Designing a minibinder against an EthD domain-containing protein

The target is an EthD domain-containing protein from an uncultured Rubrobacteraceae bacterium.

Target sequence: MTKAMFTLYRRTDMSGDQFRDYWQNTHALIAVKMPGLKKYVQNHALATEEGEPPIAGIAEVYFDSVETMQDALSSPEGEAAIADLQNFTDAEKTTTVVVDEVEVV

Starting binder sequence: GKKYILRITKNGKTFEKTYNVDDPKDLNAIHALVFIMPQLFLVDLPAEAKEIGKLLAEKVKELIKKEKVKKKKVSFPFGVELEVEDE

In silico complex, binder last:
């Protein structure tokens, strides 16, 4: 199964709570509309005593193949999800990696 | 306004999309998409894809600031192109 992982950075004009709320309650509704999406996971970075971490979270989107992933992310729904990143992330810092997941346990 | 065509061709698959920057949705979309889409299509070249995304984003910002841009095609490595024309 193919997975794309997006390393997300918080906008400097949003609090950590605003970032987490938007991602979970607003962006998620946009992202789940992508065709062929099999699983969507949000990894919310934990705040520490030193404050908000540099990486605010990691999004994971699962597809049957690289081709299915590319079709989904090129669709109107996928483009809307990527464009929406500007509403809560510093999109120019976003790093993407595409992986084959191996579940060891 | 200006029309931007982002084209990425890799391993026989092509992403191609036209953005009309007079449309606020397209203007917002192109800023995110030019940075991210190369990373999703050049999956075997992640460092190169990120660098191309940065160069695309810088070029789009530069061209948006210009009052008039004649028809122009900018080619990047690995099958990535940005075409721009002013109406």
């Amino acid at each position: 199964m193919t997975k794309a992982m997006f390393t997300l950075y918080r906008r400097t004009d949003m609090s950590g709570d605003q970032f987490r709320d938007y991602w979970q309650n607003t962006h998620a509704l946009i992202a789940v509309k992508m065709p062929g999406l099999k699983k969507y996971v949000q990894n919310h970075a934990l705040a520490t005593e030193e404050g908000e971490p540099p990486i605010a979270g990691i999004a994971e989107v699962y597809f049957d193949s690289v081709e299915t992933m590319q079709d989904a992310l090129s669709s109107p729904e996928g483009e809307a999800a990527i464009a929406d990143l500007q509403n809560f992330t510093d999109a120019e810092k976003t790093t993407t990696v595409v992986v084959d997941e191996v579940e060891v346990v | 306004g200006k029309k931007y065509i982002l084209r990425i061709t890799k391993n026989g698959k092509t992403f191609e999309k036209t953005y009309n920057v007079d449309d606020p949705k397209d203007l917002n979309a192109i800023h995110a998409l030019v940075f991210i889409m190369p990373q999703l299509f050049l999956v075997d070249l992640p460092a190169e894809a990120k660098e191309i995304g940065k160069l695309l984003a810088e070029k789009v910002k530069e061209l948006i600031k210009k009052e008039k841009v004649k028809k122009k095609k900018v080619s990047f490595p690995f099958g990535v192109e940005l075409e721009v024309e002013d109406e």

All structures here are computed models of the complex, and all outcomes are predictions rather than measurements.

Variant 1. H31Y and F35H alter the binder's first helix, where His31 grazes target Gln86 and Phe35 rests against target Glu92 and Thr94. The modelled interface improves, making this variant the incumbent, the design to build on. Tyr31 still grazes Gln86, and His35 keeps only the Glu92 contact. A polar ring may suit that acidic neighbour, but neither substitution is tested alone.

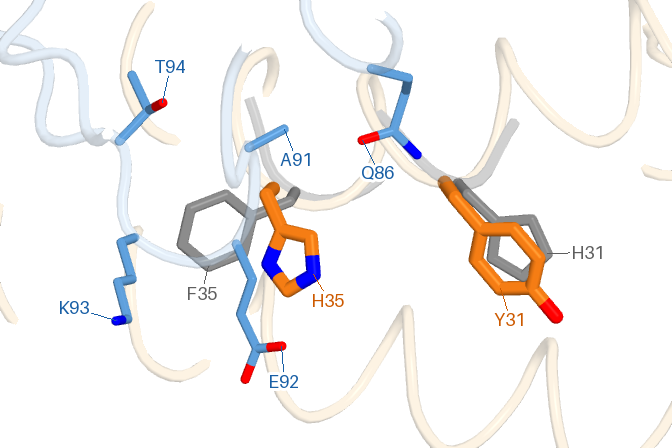
F35H and H31Y near target Gln86, Glu92 and Thr94, with old side chains gray, new ones orange and target residues blue. Each close-up shows one of several predicted models, with close polar atoms joined by dashes; the description keeps to bonds found in a majority of the models.

Variant 2. N28D, H35L and Q39K come together. Binder Asn28 hydrogen-bonds to the target backbone at Ala83, Gln39 does so at Thr94 and Thr96, and His35 touches target Glu92. The variant ranks far worse, with no reliable placement on the target. Losing the two amides that engage the backbone is a plausible cause.

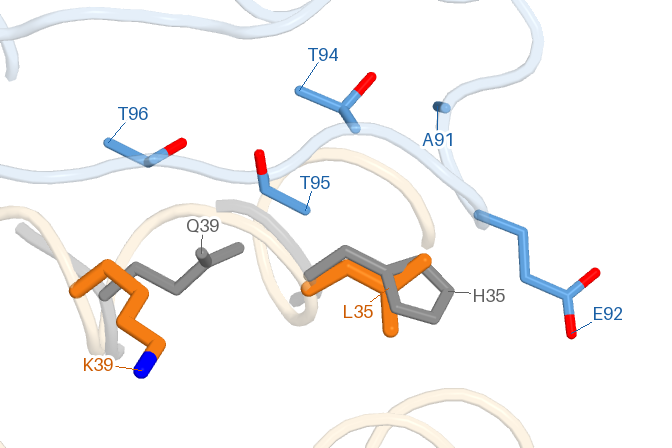
Q39K and H35L beside target Glu92 and Thr94 to Thr96.

Variant 3. Q39H alone replaces the glutamine bonded to target Thr94 and Thr96. It is predicted to be very harmful, leaving the complex uncertain. Histidine can form hydrogen bonds, but its ring probably cannot match the reach and geometry of glutamine's flexible amide.

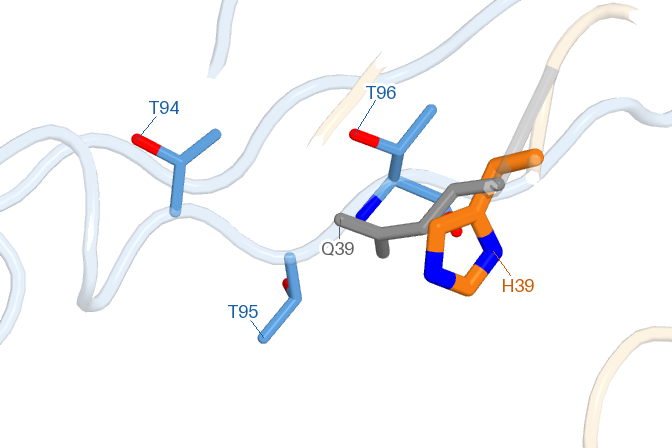
Q39H with target Thr94, Thr95 and Thr96.

Variant 4. N28A removes the amide bonded to target Ala83, while I36N replaces an isoleucine lying against target Ile82 and Thr94. The modelled interface deteriorates sharply. Ala28 still touches target Gln86 but lacks the bond, and Asn36 only skims its neighbours. Either the missing bond or polarity in a hydrophobic patch could be responsible.

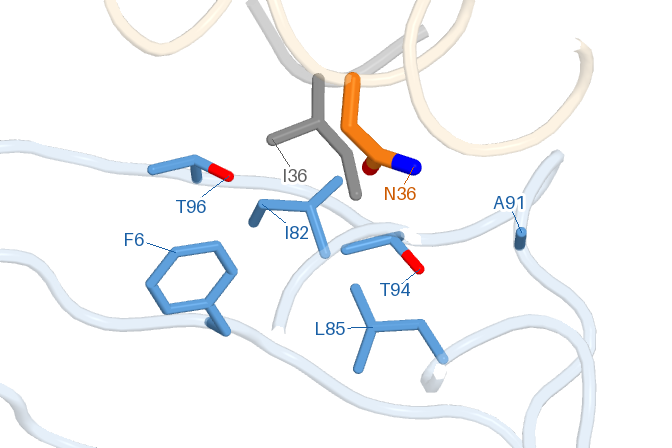
I36N among target Ile82, Leu85, Ala91 and Thr94.

Variant 5. F15S, A29V and L33I change residues that respectively touch target Ser74, brush Ala83 and contact Ile82. The combination ranks far worse. On the target, Ser15 now meets Pro76 and hydrogen-bonds to Glu79, Val29 presses on Ala83, and Ile33 shifts to Glu79. Binder Lys13 and Asn28 lose polar contacts, suggesting an unfavourable repositioning.

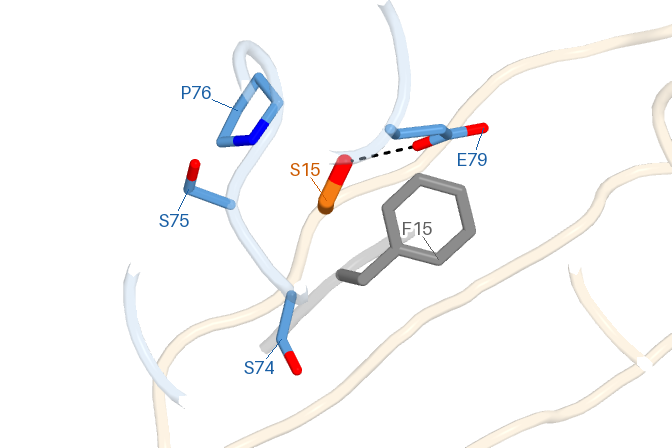
F15S near target Ser74, Pro76 and Glu79, with the old binder overlaid on the new pose.

Variant 6. N28P replaces the asparagine bonded to target Ala83, and D44N changes a loop residue with no steady partner. Together they are predicted to be very harmful, and no dependable pose emerges. Proline cannot donate that hydrogen bond and may distort the helix, although D44N could also contribute.

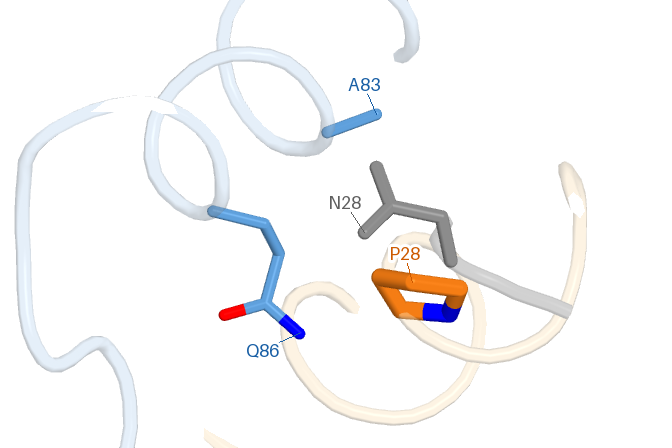
N28P near target Ala83 and Gln86, overlaid on the incumbent's pose.

Variant 7. K17E, Q39E and L40I affect a salt bridge to target Glu79, the bonds to target Thr94 and Thr96, and a leucine nestled among target Phe6, Met69, Leu73 and Thr96. The variant ranks far worse and cannot be placed confidently. Charge repulsion, a lost hydrogen-bond donor and altered side-chain branching are all possible causes.

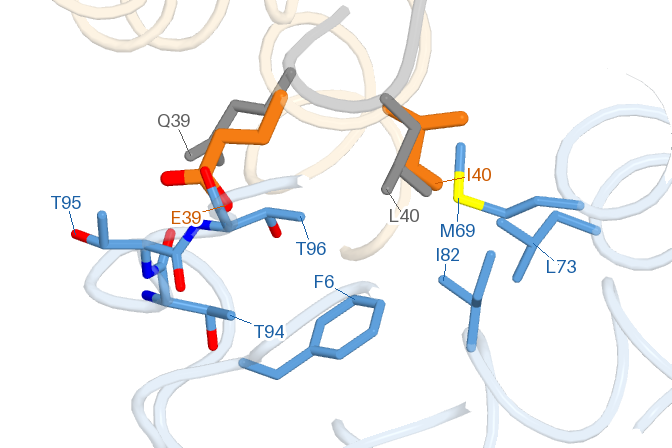
L40I and Q39E near target Phe6, Leu73, Thr94 and Thr96, overlaid on the incumbent's pose.

Variant 8. F15Y adds a hydroxyl to a ring in the binder's second strand that rests on target Ser74. The substitution is predicted to be helpful and joins the incumbent. Tyr15 keeps that contact and hydrogen-bonds to target Glu79, probably gaining a polar partner without sacrificing packing. Binder Asn28 meanwhile trades its bond to target Ala83 for one to Gln86.

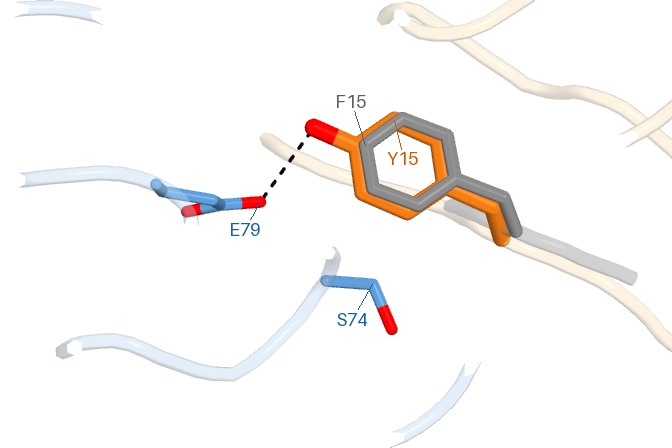
F15Y with target Ser74 and Glu79.

Variant 9. L33D puts an acid in place of a leucine touching target Glu79 and Ile82. The modelled interface deteriorates markedly. Asp33 hardly reaches the target, and binder Tyr15 and Lys17 lose their bonds to Glu79, although binder Met37 gains contacts. In this setting, the new charge may disturb the interactions around Glu79.

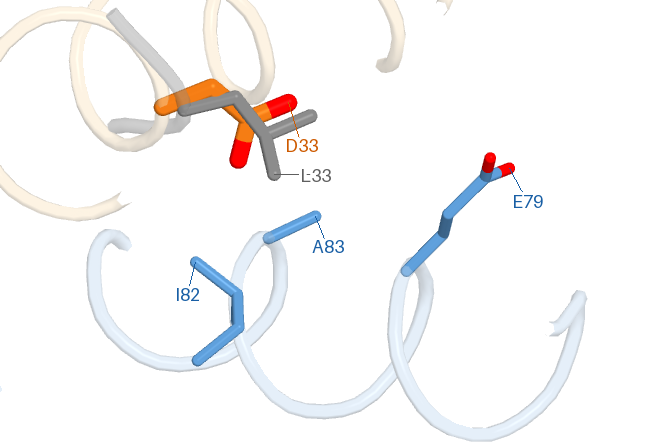
L33D beside target Glu79, Ile82 and Ala83.

Variant 10. F41N exchanges the ring lying across target Gln70 and Ser74 for a small amide. It ranks far worse, yielding no trustworthy complex. The broad aromatic face probably covers this target helix in a way asparagine cannot.

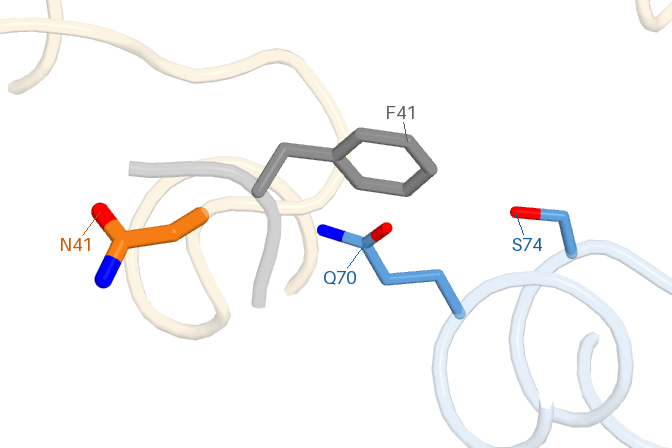
F41N with target Gln70 and Ser74.

Variant 11. P38D changes a first-helix proline that makes no lasting target contact. It is predicted to be very harmful, and the binder's placement becomes uncertain. Contacts do not explain this; the proline may shape the helix that presents its neighbours.

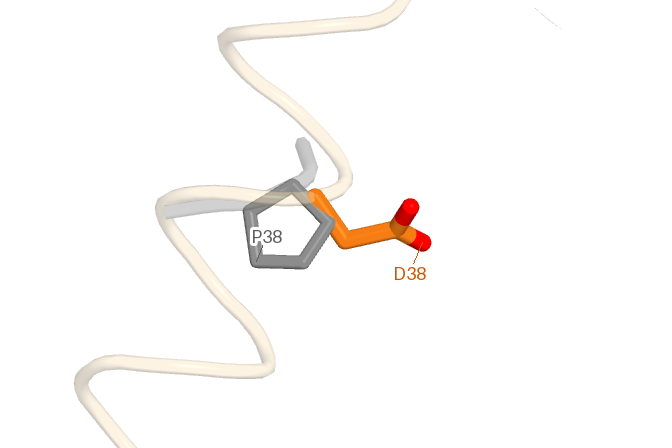
P38D, with no target residue close enough to draw.

Variant 12. Y4F removes a hydroxyl from a first-strand residue with no steady target partner. The variant ranks better and becomes the incumbent. Phe4 also stays off the interface, while binder His35 gains bonds to the target backbone at Glu92 and Thr94. Any benefit is presumably indirect.

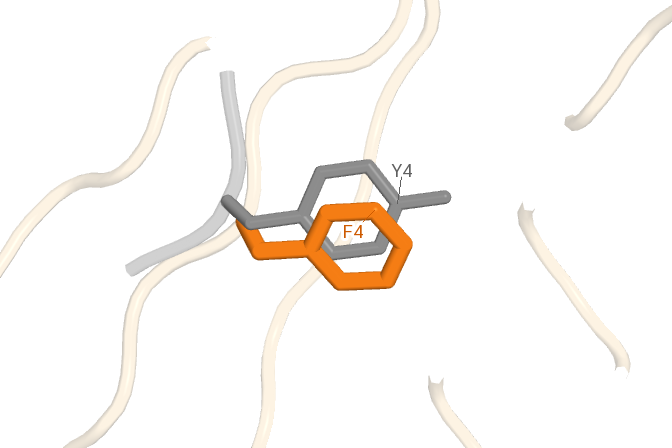
Y4F, with no target residue within drawing range.

Variant 13. K50R and A57Y alter the binder's second helix, where Lys50 hydrogen-bonds to target Thr95 and Ala57 brushes target Glu92. The modelled interface deteriorates. Arg50 touches Thr95 without the bond, and Tyr57 bonds to Glu92 as binder Lys61 loses its salt bridge there. The new contacts seem not to repay those displaced.

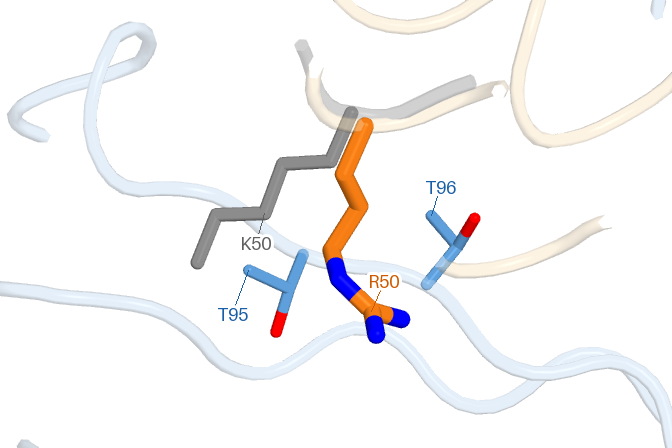
K50R beside target Thr95 and Thr96.

Variant 14. H35F, L40F and F41H replace the histidine bonded to target Glu92 and Thr94, the leucine against target Phe6 and Leu73, and the ring over target Gln70 and Ser74. The result ranks far worse, with no credible pose. Since the starting design accommodates Phe35, crowding at position 40 or polarity at 41 seems the likelier cause.

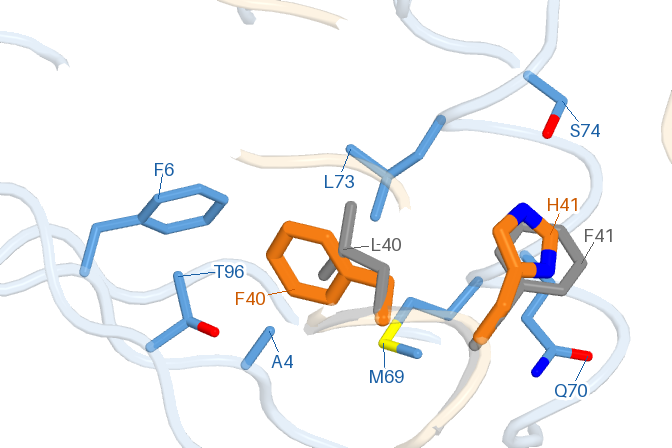
L40F and F41H near target Phe6, Gln70, Leu73 and Ser74.

Variant 15. H35K and K50E change the histidine bonded to the target backbone and the lysine bonded to target Thr95. The pair is predicted to be very harmful. Lys35 keeps a bond to target Thr94, but Glu50 scarcely reaches Thr95, and binder Ile36, Gln39 and Leu40 each lose a contact. The altered charges may unseat the central helix.

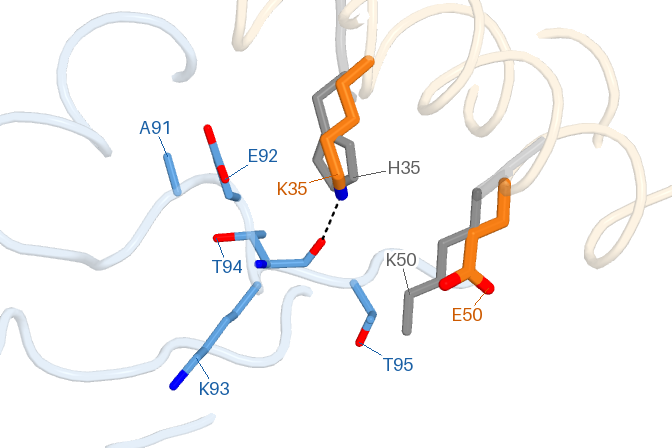
H35K and K50E along target Ala91 to Thr95.

Variant 16. V21S, L33D and L40M replace a loop valine without steady contacts, the leucine on target Glu79 and Ile82, and the leucine against target Phe6, Leu73 and Thr96. The modelled interface improves, and all three enter the incumbent. Ser21 has no partner and Asp33 only grazes Ile82, while Met40 keeps leucine's contacts and adds target Met69. Flexible methionine may fill this hydrophobic pocket better, though it is never tested alone. L33D ranks far worse by itself, so its effect appears to be offset or to depend on context.

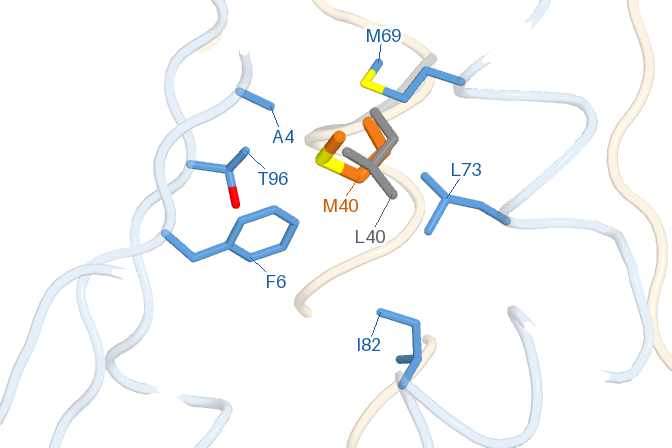
L40M among target Phe6, Met69, Leu73 and Thr96.

Variant 17. K17R, A29T and Y31K alter a lysine touching target Glu79 and two residues skimming target Ala83 and Gln86. This variant ranks far worse. Arg17 forms a salt bridge with Glu79, Thr29 bonds to Gln86, and Lys31 meets target Glu92. However, binder Asn28 loses both hydrogen bonds and Ala32 leaves target Ile82, which may outweigh those gains.

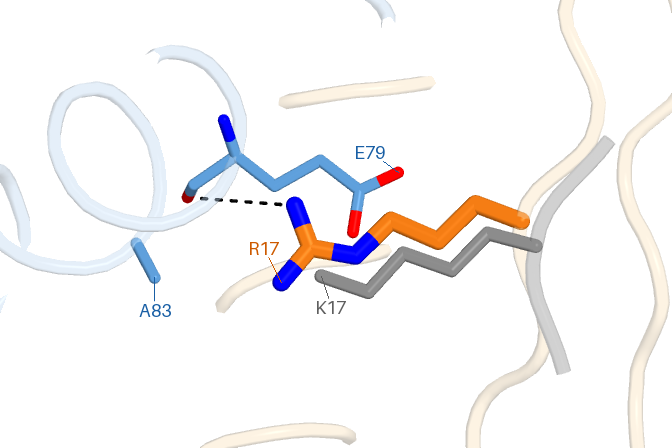
K17R with target Glu79 and Ala83.

Variant 18. A29I enlarges the alanine brushing target Ala83, and Q39H replaces the glutamine bonded to target Thr94 and Thr96. The modelled interface deteriorates severely. Ile29 contacts Ala83, but His39 keeps only the Thr96 bond, and binder Asn28 loses its bond to Ala83. Given variant 3, Q39H probably accounts for much of the decline.

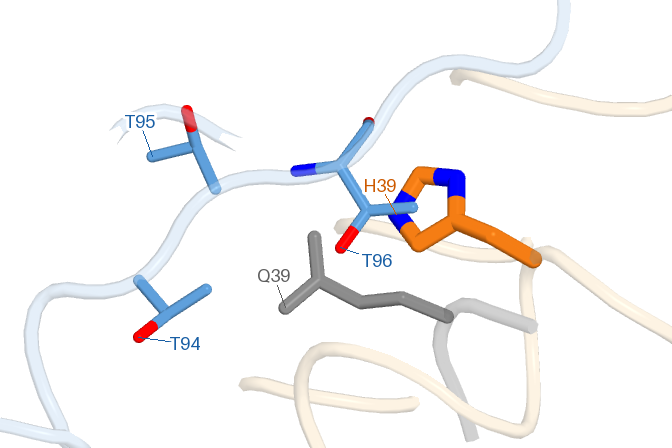
Q39H beside target Thr94 to Thr96.

Variant 19. A32V and F41Q change the alanine tucked against target Ile82 and Gln86 and the ring on target Gln70. They are predicted to be very harmful, and the pose is unresolved. Valine may crowd a close fit, while glutamine, like asparagine earlier, lacks the aromatic surface.

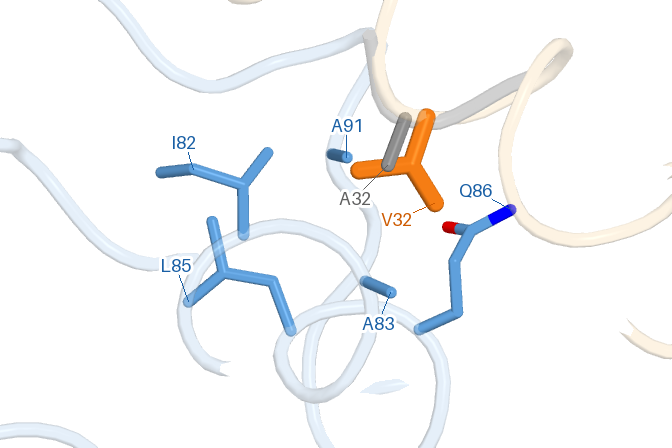
A32V near target Ile82, Leu85 and Gln86, overlaid on the incumbent's pose.

The best design is variant 16, carrying Y4F, F15Y, V21S, H31Y, L33D, F35H and L40M. It ranks far better than the start, and its interface is predicted with confidence.

Final binder sequence: GKKFILRITKNGKTYEKTYNSDDPKDLNAIYADVHIMPQMFLVDLPAEAKEIGKLLAEKVKELIKKEKVKKKKVSFPFGVELEVEDE

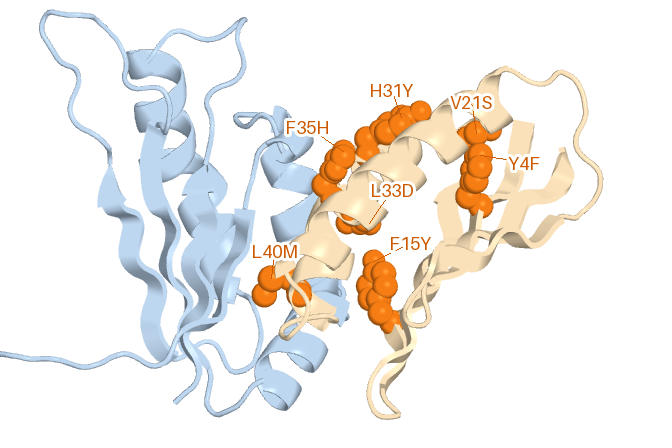
The final complex, with the target pale blue, the binder pale orange and side chains that differ from the start as orange spheres.

The predictions favour a binder whose first helix combines hydrophobic packing with hydrogen bonds to the target's backbone. Binder Met40 supplies a flexible nonpolar chain for target Phe6, Met69 and Leu73. Hydrophobic Ile36 and small Ala32 fit against target Ile82, and aromatic Phe41 covers target Gln70. The amide of Gln39 engages target Thr94 and Thr96, and that of Asn28 reaches target Ala83. Around this core, the models favour binder Tyr15 beside target Ser74, with His35 and Lys50 near target Glu92. They also prefer Pro38 and Phe4, although neither steadily touches the target.

The predictions argue against replacing binder Gln39, Phe41 or Pro38, where single substitutions rank far worse. With less certainty, because the changes come in combinations, they discourage replacing Asn28 or Lys50, enlarging Ala29 or Ala32, making position 36 polar, or putting isoleucine or phenylalanine at position 40. New contacts at the rim appear to be a poor trade when they dislodge this core.